# Designing a nanobody against an EthD domain protein

The target is an EthD domain-containing protein from Myxococcia. The site under study combines helices, β-strands and an adjoining loop, and the binder is a nanobody (VHH).

Target sequence: MITTITFVKMLPGFSRDAFYERWCEHARDLDLRDHPEITLNRLRMFAEGSEYLGMAENHWPDQASLDAAIRWYETPEGQAHQKDLDTFMDTANSPTMIVSHEVEVSNERGVEWKARPGRMT

Starting nanobody: EVQLVESGGGLVQAGGSLRLFCAASGFTVSDYGMAWLRQAPGKRREWVALISRSGSTEYADSVKDRFTISRDNAKNTVSLQMNSLKPEDTAIYFCARKLLYGYDLWGQGTQVTVSS

Predicted starting complex, target first:
């Protein structure tokens, strides 16, 4: 499983509530249709005052699934999907990252080390 | 280390031409979609051009037919040929690596100034 994170900014002229409504609609209507391989798509709005408005977290089954999605965004269909995002999201200023390493620590379950694909070598 | 370094910016008169270069290290440019973006004074950074892994190109309406994005796999570079330059093209130009609908890597940018 591979996790990607996008920190998002809104285009000028949107309120936080209007952005969130559009973002949820995009995820429900387009992300579910166009990315059936994603096992989790989690949207978060940050408290006011942060440089970024929020983040999207996506879980991909494997590297091949992520690579196929990267190629898909470069197709006419993927570009149309992105054009919908571009009506409310400032994608030119929204960085995307791949998570290389992860651990969970909780009082109930202790420390859980999570190995991630994307190790070099 | 993974880096993008832009070069070729400068001062040019309106109607002139300029070619920008983006040198990549730590990865192969032909394995990714690569883009040029720009940020004019007081404005948000905006997308300018994209070249896909397959070599397909896309352009913002404001630069279509004047700018050409290209890739040199042997040199591991991406370039932007800018013709018929206008004062409105004055900006810092960034090279970026596409990841899904966003970007995971930007260079430091190169300044282009178009004077009348």
């Amino acid at each position: 499983m591979i996790t990607t994170i996008t920190f998002v900014k809104m285009l000028p002229g949107f309120s936080r509530d209007a952005f969130y409504e559009r973002w949820c609609e995009h995820a429900r209507d387009l992300d579910l249709r166009d990315h059936p391989e994603i096992t989790l798509n989690r949207l978060r709005m940050f408290a006011e005052g942060s440089e970024y408005l929020g983040m999207a977290e996506n879980h991909w089954p494997d590297q091949a699934s992520l690579d196929a999605a990267i190629r898909w965004y470069e197709t006419p269909e993927g570009q149309a999907h992105q054009k919908d995002l571009d009506t409310f999201m400032d994608t030119a200023n929204s960085p995307t990252m791949i998570v290389s390493h992860e651990v969970e620590v909780s009082n109930e379950r202790g420390v859980e080390w999570k190995a991630r694909p994307g190790r070099m070598t | 280390e993974v880096q993008l370094v832009e070069s070729g910016g400068g001062l040019v008169q309106a109607g002139g031409s300029l070619r920008l270069f983006c040198a990549a290290s730590g990865f192969t440019v032909s394995d990714y979609g690569m883009a040029w973006l720009r940020q004019a004074p007081g404005k948000r950074r905006e997308w300018v051009a994209l070249i896909s892994r397959s070599g397909s190109t896309e352009y913002a309406d404001s630069v279509k037919d004047r700018f050409t994005i290209s890739r040199d796999n042997a040199k591991n570079t991406v370039s932007l040929q800018m013709n018929s330059l206008k004062p409105e093209d004055t900006a810092i130009y960034f090279c970026a690596r596409k990841l899904l609908y966003g970007y995971d890597l930007w260079g430091q940018g190169t300044q282009v100034t178009v004077s009348s």

Residues are numbered sequentially along each chain, not by an antibody scheme. All structures and binding outcomes here come from computation, and none from measurement.

At the start, the binder's CDR3 lies between the target's helices and strands, CDR2 sits by target E74, and the framework meets the target's loops. Every mutation is in the binder. Each mutant is built on and compared with the reference, the best design so far.

## Mutant 1: R53G/D104S

What happens with R53G in CDR2 and D104S in CDR3?

Prediction: The modelled interface improves. R53 lies against target E74 and R71, close to the latter's positive charge. Glycine keeps the backbone hydrogen bond to E74 and plausibly relieves that repulsion. Position 104 only grazes target T96 either way. Binder L99 and Y103 gain backbone hydrogen bonds to target T96 and S94, respectively, while binder L37 leaves target A92. Neither mutation can be credited alone, and both enter the reference.

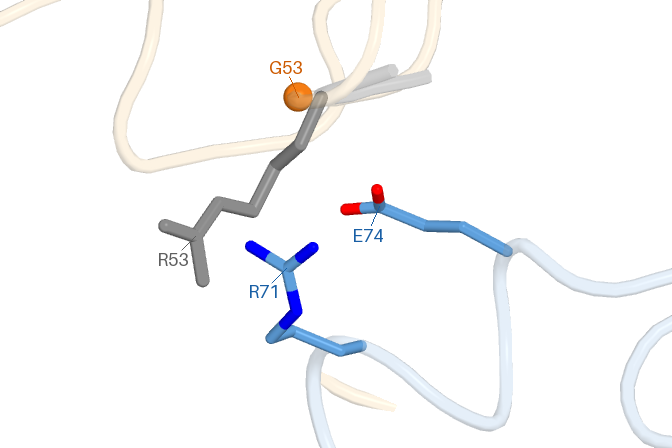
R53G beside target R71 and E74, with the old side chain gray, the new orange and the target's residues blue. Each close-up shows one of several predicted models, with close polar atoms joined by dashes; the description keeps to bonds found in a majority of the models.

## Mutant 2: Y101N

How does Y101N in CDR3 fare?

Prediction: This mutant is predicted to bind more weakly. Tyrosine rests against target T6, Y73, Q82, L85 and M89. Asparagine keeps the backbone hydrogen bond to Q82 but packs only against Y73 and L85, and the newly gained backbone bonds of binder L99 and Y103 disappear. A small polar group probably fills this largely hydrophobic pocket poorly.

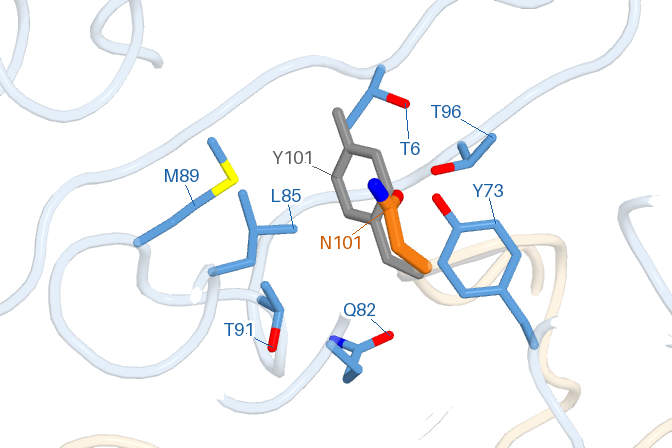
Y101N among target T6, Y73, Q82, L85 and M89.

## Mutant 3: L50I

What does L50I in CDR2 do?

Prediction: Computed binding is essentially unchanged. Leucine only brushes target Q79, and isoleucine makes no consistent contact, so little seems to be at stake. The reference keeps L50.

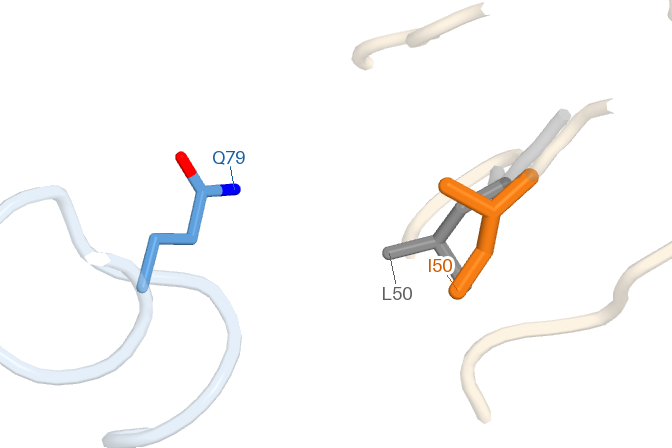
L50I near target Q79.

## Mutant 4: L99K/G102Q

What follows from L99K and G102Q, both in CDR3?

Prediction: The modelled interface deteriorates sharply, and the binder cannot be placed reliably. In the reference, L99 lies on target I70, T96, M97 and I98, while G102 skims T91, S94 and T96. A charge on a hydrophobic patch or added bulk at the glycine could each be responsible.

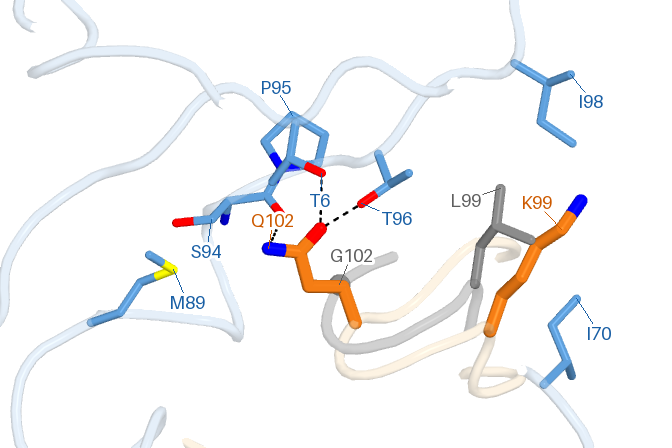
L99K/G102Q with target I70, S94, T96 and I98.

## Mutant 5: L100I

What is the effect of L100I in CDR3?

Prediction: It is expected to reduce affinity greatly, and no dependable binding mode emerges. Leucine nestles among target T4, W60, L66, A69, I70 and Y73. Isoleucine is just as large and hydrophobic but branches nearer the backbone, suggesting that this pocket selects for shape.

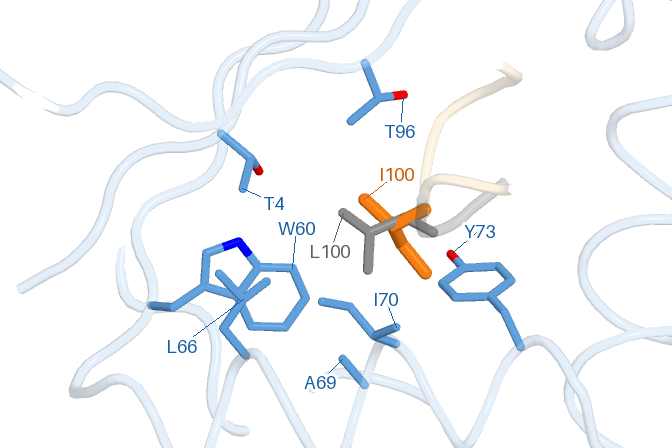
L100I, overlaid on the reference pose, with target T4, W60, L66, A69, I70 and Y73.

## Mutant 6: Y101L

How does Y101L in CDR3 compare?

Prediction: Computed binding goes down. Leucine retains target Y73, L85 and the backbone hydrogen bond to Q82, but loses tyrosine's packing against T6, Q82 and M89. Hydrophobicity apparently cannot replace the ring's reach.

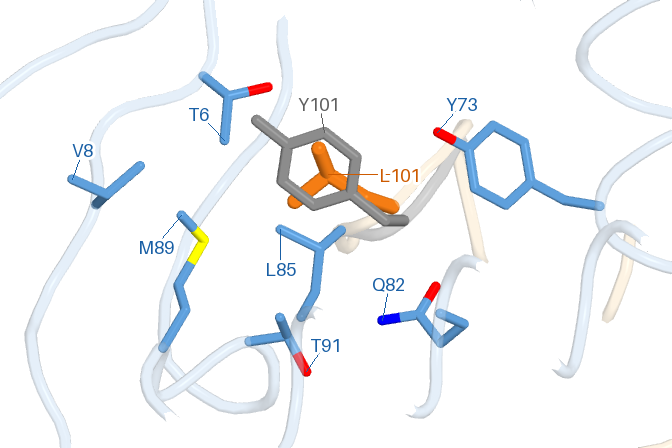
Y101L among target T6, Y73, Q82, L85 and M89.

## Mutant 7: G33K/Y101V

What comes of G33K in CDR1 with Y101V in CDR3?

Prediction: The pair is expected to hurt binding. K33 trades glycine's backbone hydrogen bond to target E74 for a bond to the backbone of Y73. Valine, like leucine, gives up packing against target T6, Q82 and M89. The underfilled pocket is a likely cause, though lysine may contribute.

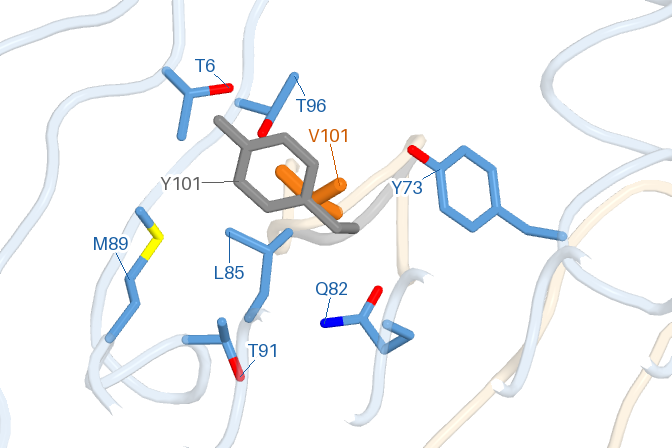
Y101V among target T6, Y73, Q82, L85 and M89.

## Mutant 8: E58Y

What happens with E58Y in CDR2?

Prediction: The mutant is predicted to bind more tightly. Glutamate has no consistent contact, whereas tyrosine packs against target E74 and Q79 and hydrogen-bonds to the E74 backbone. A neutral ring with a hydroxyl plausibly suits this polar, acidic surface better than another negative charge. Y58 joins the reference.

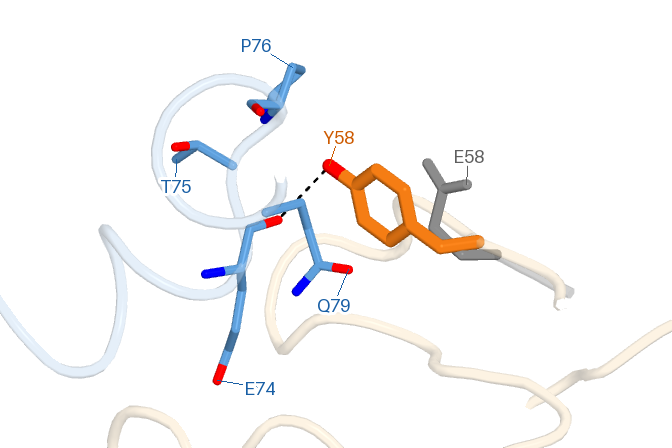
E58Y beside target E74, T75, P76 and Q79.

## Mutant 9: Y101H

What does Y101H in CDR3 do?

Prediction: The modelled interface deteriorates. Histidine still touches target T6, Y73 and L85, but no longer packs against Q82 or M89. Backbone bonds from binder L99 to target T96 and binder Y103 to target S94 also go. This smaller, more polar ring seems an incomplete substitute.

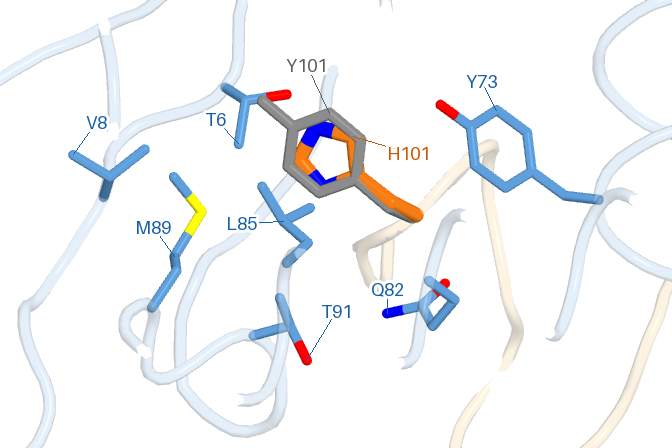
Y101H among target T6, Y73, Q82, L85 and M89.

## Mutant 10: L100P

How does L100P in CDR3 fare?

Prediction: Computed binding falls steeply. Proline loses leucine's contacts with target T4 and A69. It gains a backbone hydrogen bond to target T96, but binder L99 loses its own, and binder Y101 leaves target T6. The rigid ring probably both underfills the pocket and distorts the loop.

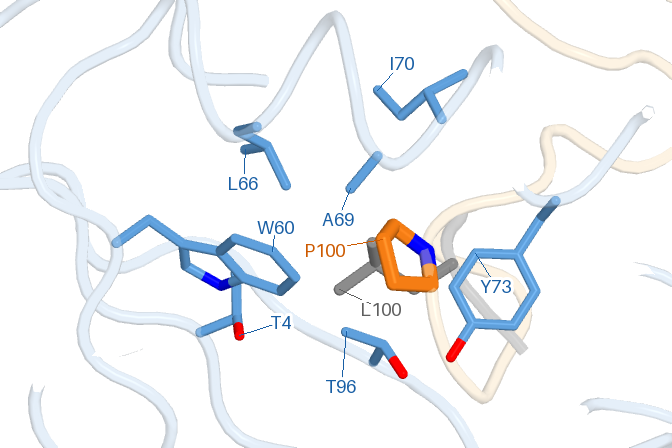
L100P with target T4, W60, A69, I70 and T96.

## Mutant 11: S52D/Y101F

What follows from S52D in CDR2 and Y101F in CDR3?

Prediction: Together they are expected to reduce affinity. Phenylalanine preserves tyrosine's contacts. Aspartate, like serine, lies against target E74, but now brings like charges together, and binder Y58 stops packing there. Repulsion is the likelier explanation, although a cost from losing tyrosine's hydroxyl cannot be excluded.

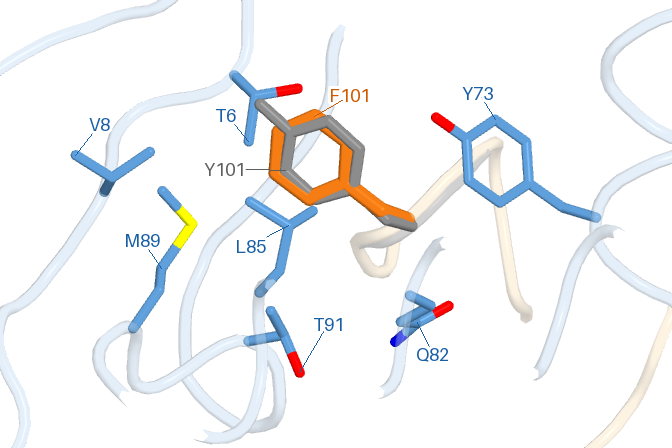
Y101F among target T6, Y73, Q82, L85 and M89.

## Mutant 12: L99T

What is the effect of L99T in CDR3?

Prediction: Much weaker binding is predicted, with the binder's placement left uncertain. Leucine bridges target I70 on a helix and T96 and I98 on a strand. The shorter, more polar threonine probably cannot cover this patch.

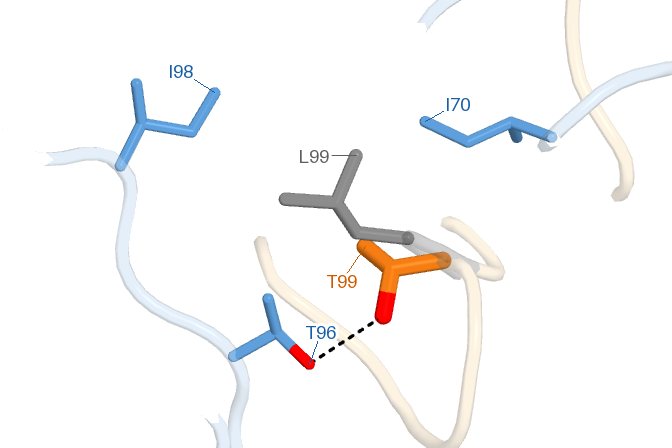
L99T beside target I70, T96 and I98.

## Mutant 13: G102K

What happens with G102K in CDR3?

Prediction: This mutation is expected to hurt badly, and no reliable complex is obtained. Glycine makes only glancing contact with target T91, S94 and T96, yet replacing it is enough to upset the model. There may be little room here, or the loop may need glycine's backbone freedom.

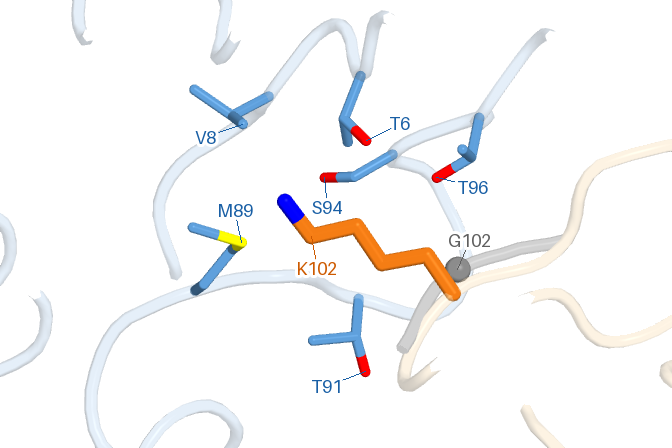
G102K near target T6, T91, S94 and T96.

## Mutant 14: G53F/L99G

What comes of G53F in CDR2 with L99G in CDR3?

Prediction: Computed binding drops sharply, without a trustworthy pose. G99 has no side chain to cover target I70, T96 and I98, while F53 adds bulk where glycine's backbone bonds to target E74. Given L99T, losing leucine could suffice, but phenylalanine's share is unknown.

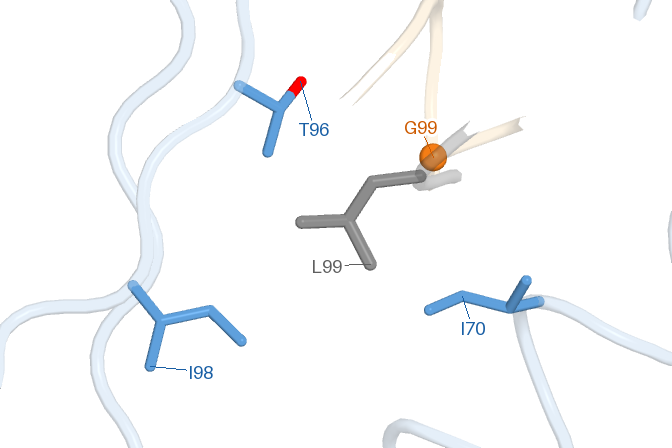
L99G beside target I70, T96 and I98.

## Mutant 15: L99H/G102V

How do L99H and G102V in CDR3 compare?

Prediction: The modelled interface deteriorates greatly. Histidine touches the same target residues as leucine but loses the backbone hydrogen bond to T96. Valine presses against target T6, T91 and T96, while binder L100 leaves target T4 and binder Y103 loses its bond to target S94. Either mutation may unseat the loop despite the new packing.

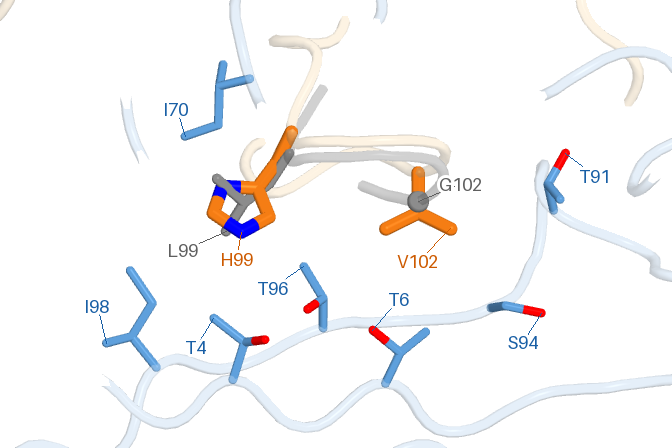
L99H/G102V with target T6, I70, T91, T96 and I98.

## Mutant 16: L50Y/L100Y

What happens with L50Y in CDR2 and L100Y in CDR3?

Prediction: The mutant is predicted to bind far more weakly. Y50 makes fuller contact with target Q79, but Y100 loses leucine's contacts with target T4, L66 and I70. Binder Y58, L99 and Y101 also lose interactions. Tyrosine probably fits the leucine pocket poorly, though Y50 is not tested separately.

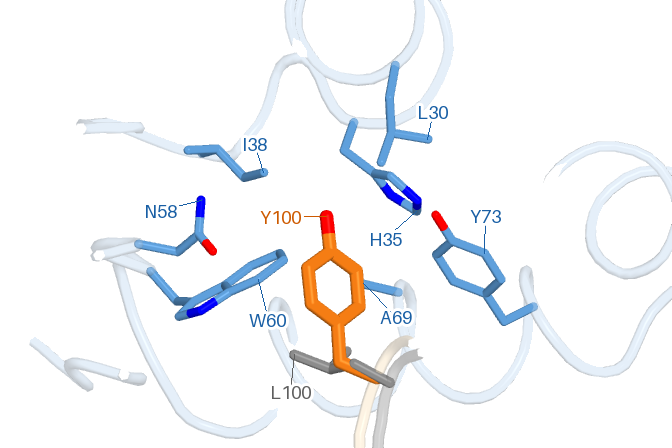
L100Y with target H35, W60, A69 and Y73.

## Mutant 17: L100M/Y101V

What do L100M and Y101V in CDR3 do?

Prediction: Computed binding goes down. Flexible methionine reaches the same target residues as leucine. Valine touches target T6, L85 and T91 but loses tyrosine's packing against Y73, Q82 and M89. That points toward valine, without establishing that methionine is harmless.

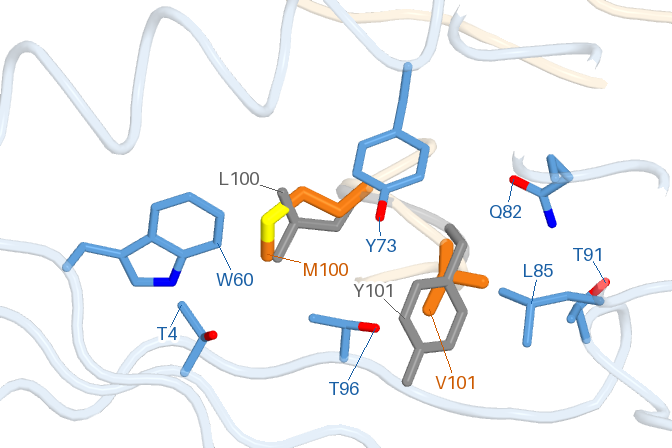
L100M/Y101V with target T4, W60, Y73, Q82 and L85.

## Mutant 18: G33N/S52G

What follows from G33N in CDR1 and S52G in CDR2?

Prediction: The pair is expected to enhance affinity. In place of glycine's backbone bond to target E74, N33 packs against E74 and hydrogen-bonds to the backbone of target I70. G52 has less contact with E74 than serine, but binder S54 and S56 now hydrogen-bond to it, perhaps because CDR2 can settle closer. Binder Y101 stops packing against target Q82. The mutations' separate effects are unknown, and both enter the reference.

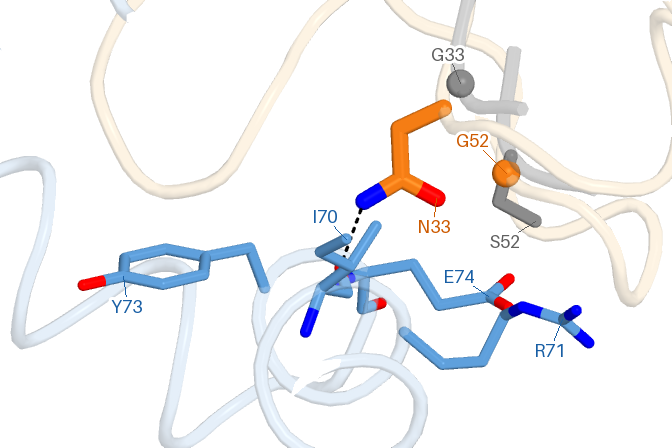
G33N/S52G beside target I70, R71, Y73 and E74.

## Mutant 19: N33Q/K98R

How do N33Q in CDR1 and K98R in CDR3 fare?

Prediction: The modelled interface deteriorates. Glutamine keeps asparagine's contacts and adds target Y73, while arginine keeps lysine's hydrogen bond to target Q82. Binder S56 loses its bond to target E74, but the contacts do not clearly explain the decline or identify the mutation responsible.

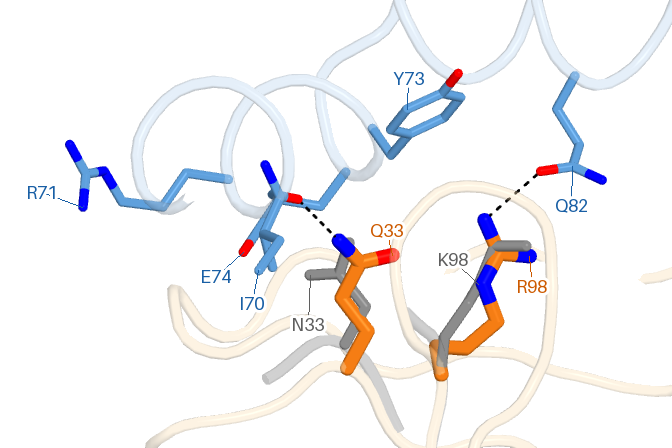
N33Q/K98R with target I70, Y73, E74 and Q82.

## The resulting design

The best design is mutant 18, carrying G33N/S52G/R53G/E58Y/D104S. It is predicted to bind far more tightly than the starting nanobody, and its interface is modelled with confidence.

Final nanobody: EVQLVESGGGLVQAGGSLRLFCAASGFTVSDYNMAWLRQAPGKRREWVALIGGSGSTYYADSVKDRFTISRDNAKNTVSLQMNSLKPEDTAIYFCARKLLYGYSLWGQGTQVTVSS

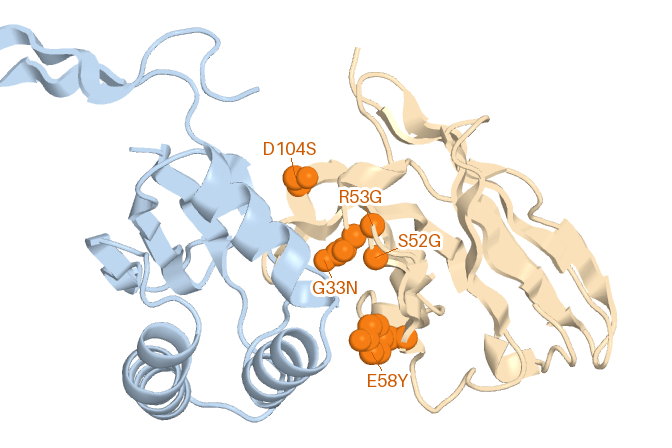
The final complex, with the target pale blue, the binder pale orange and side chains that differ from the start as orange spheres.

## What this target wants

The predictions favor a closely fitted, hydrophobic CDR3. Binder L99 covers target I70, T96 and I98, L100 fills the pocket by target W60, and Y101 reaches from target Y73 to M89. They also favor glycine at binder position 102. Phenylalanine at 101 and methionine at 100 preserve contacts, but appear only in double mutants predicted to bind more weakly.

Around target E74, the predictions favor neutral hydrogen-bonding side chains (binder N33, S54, S56 and Y58) alongside glycines at 52 and 53. Only E58Y is supported as a single mutation.

The binder's K98 bonds to target Q82, its Y103 pairs with the target backbone at S94 and T96, and its framework R44, R45 and W106 meet target D90, N93 and P95, respectively. None of these is varied alone, so their individual importance is untested.

The predictions argue against small or polar replacements at binder positions 99 and 101, isoleucine or rings at 100, and bulk at 102. More tentatively, they disfavor placing like charges beside target R71 or E74.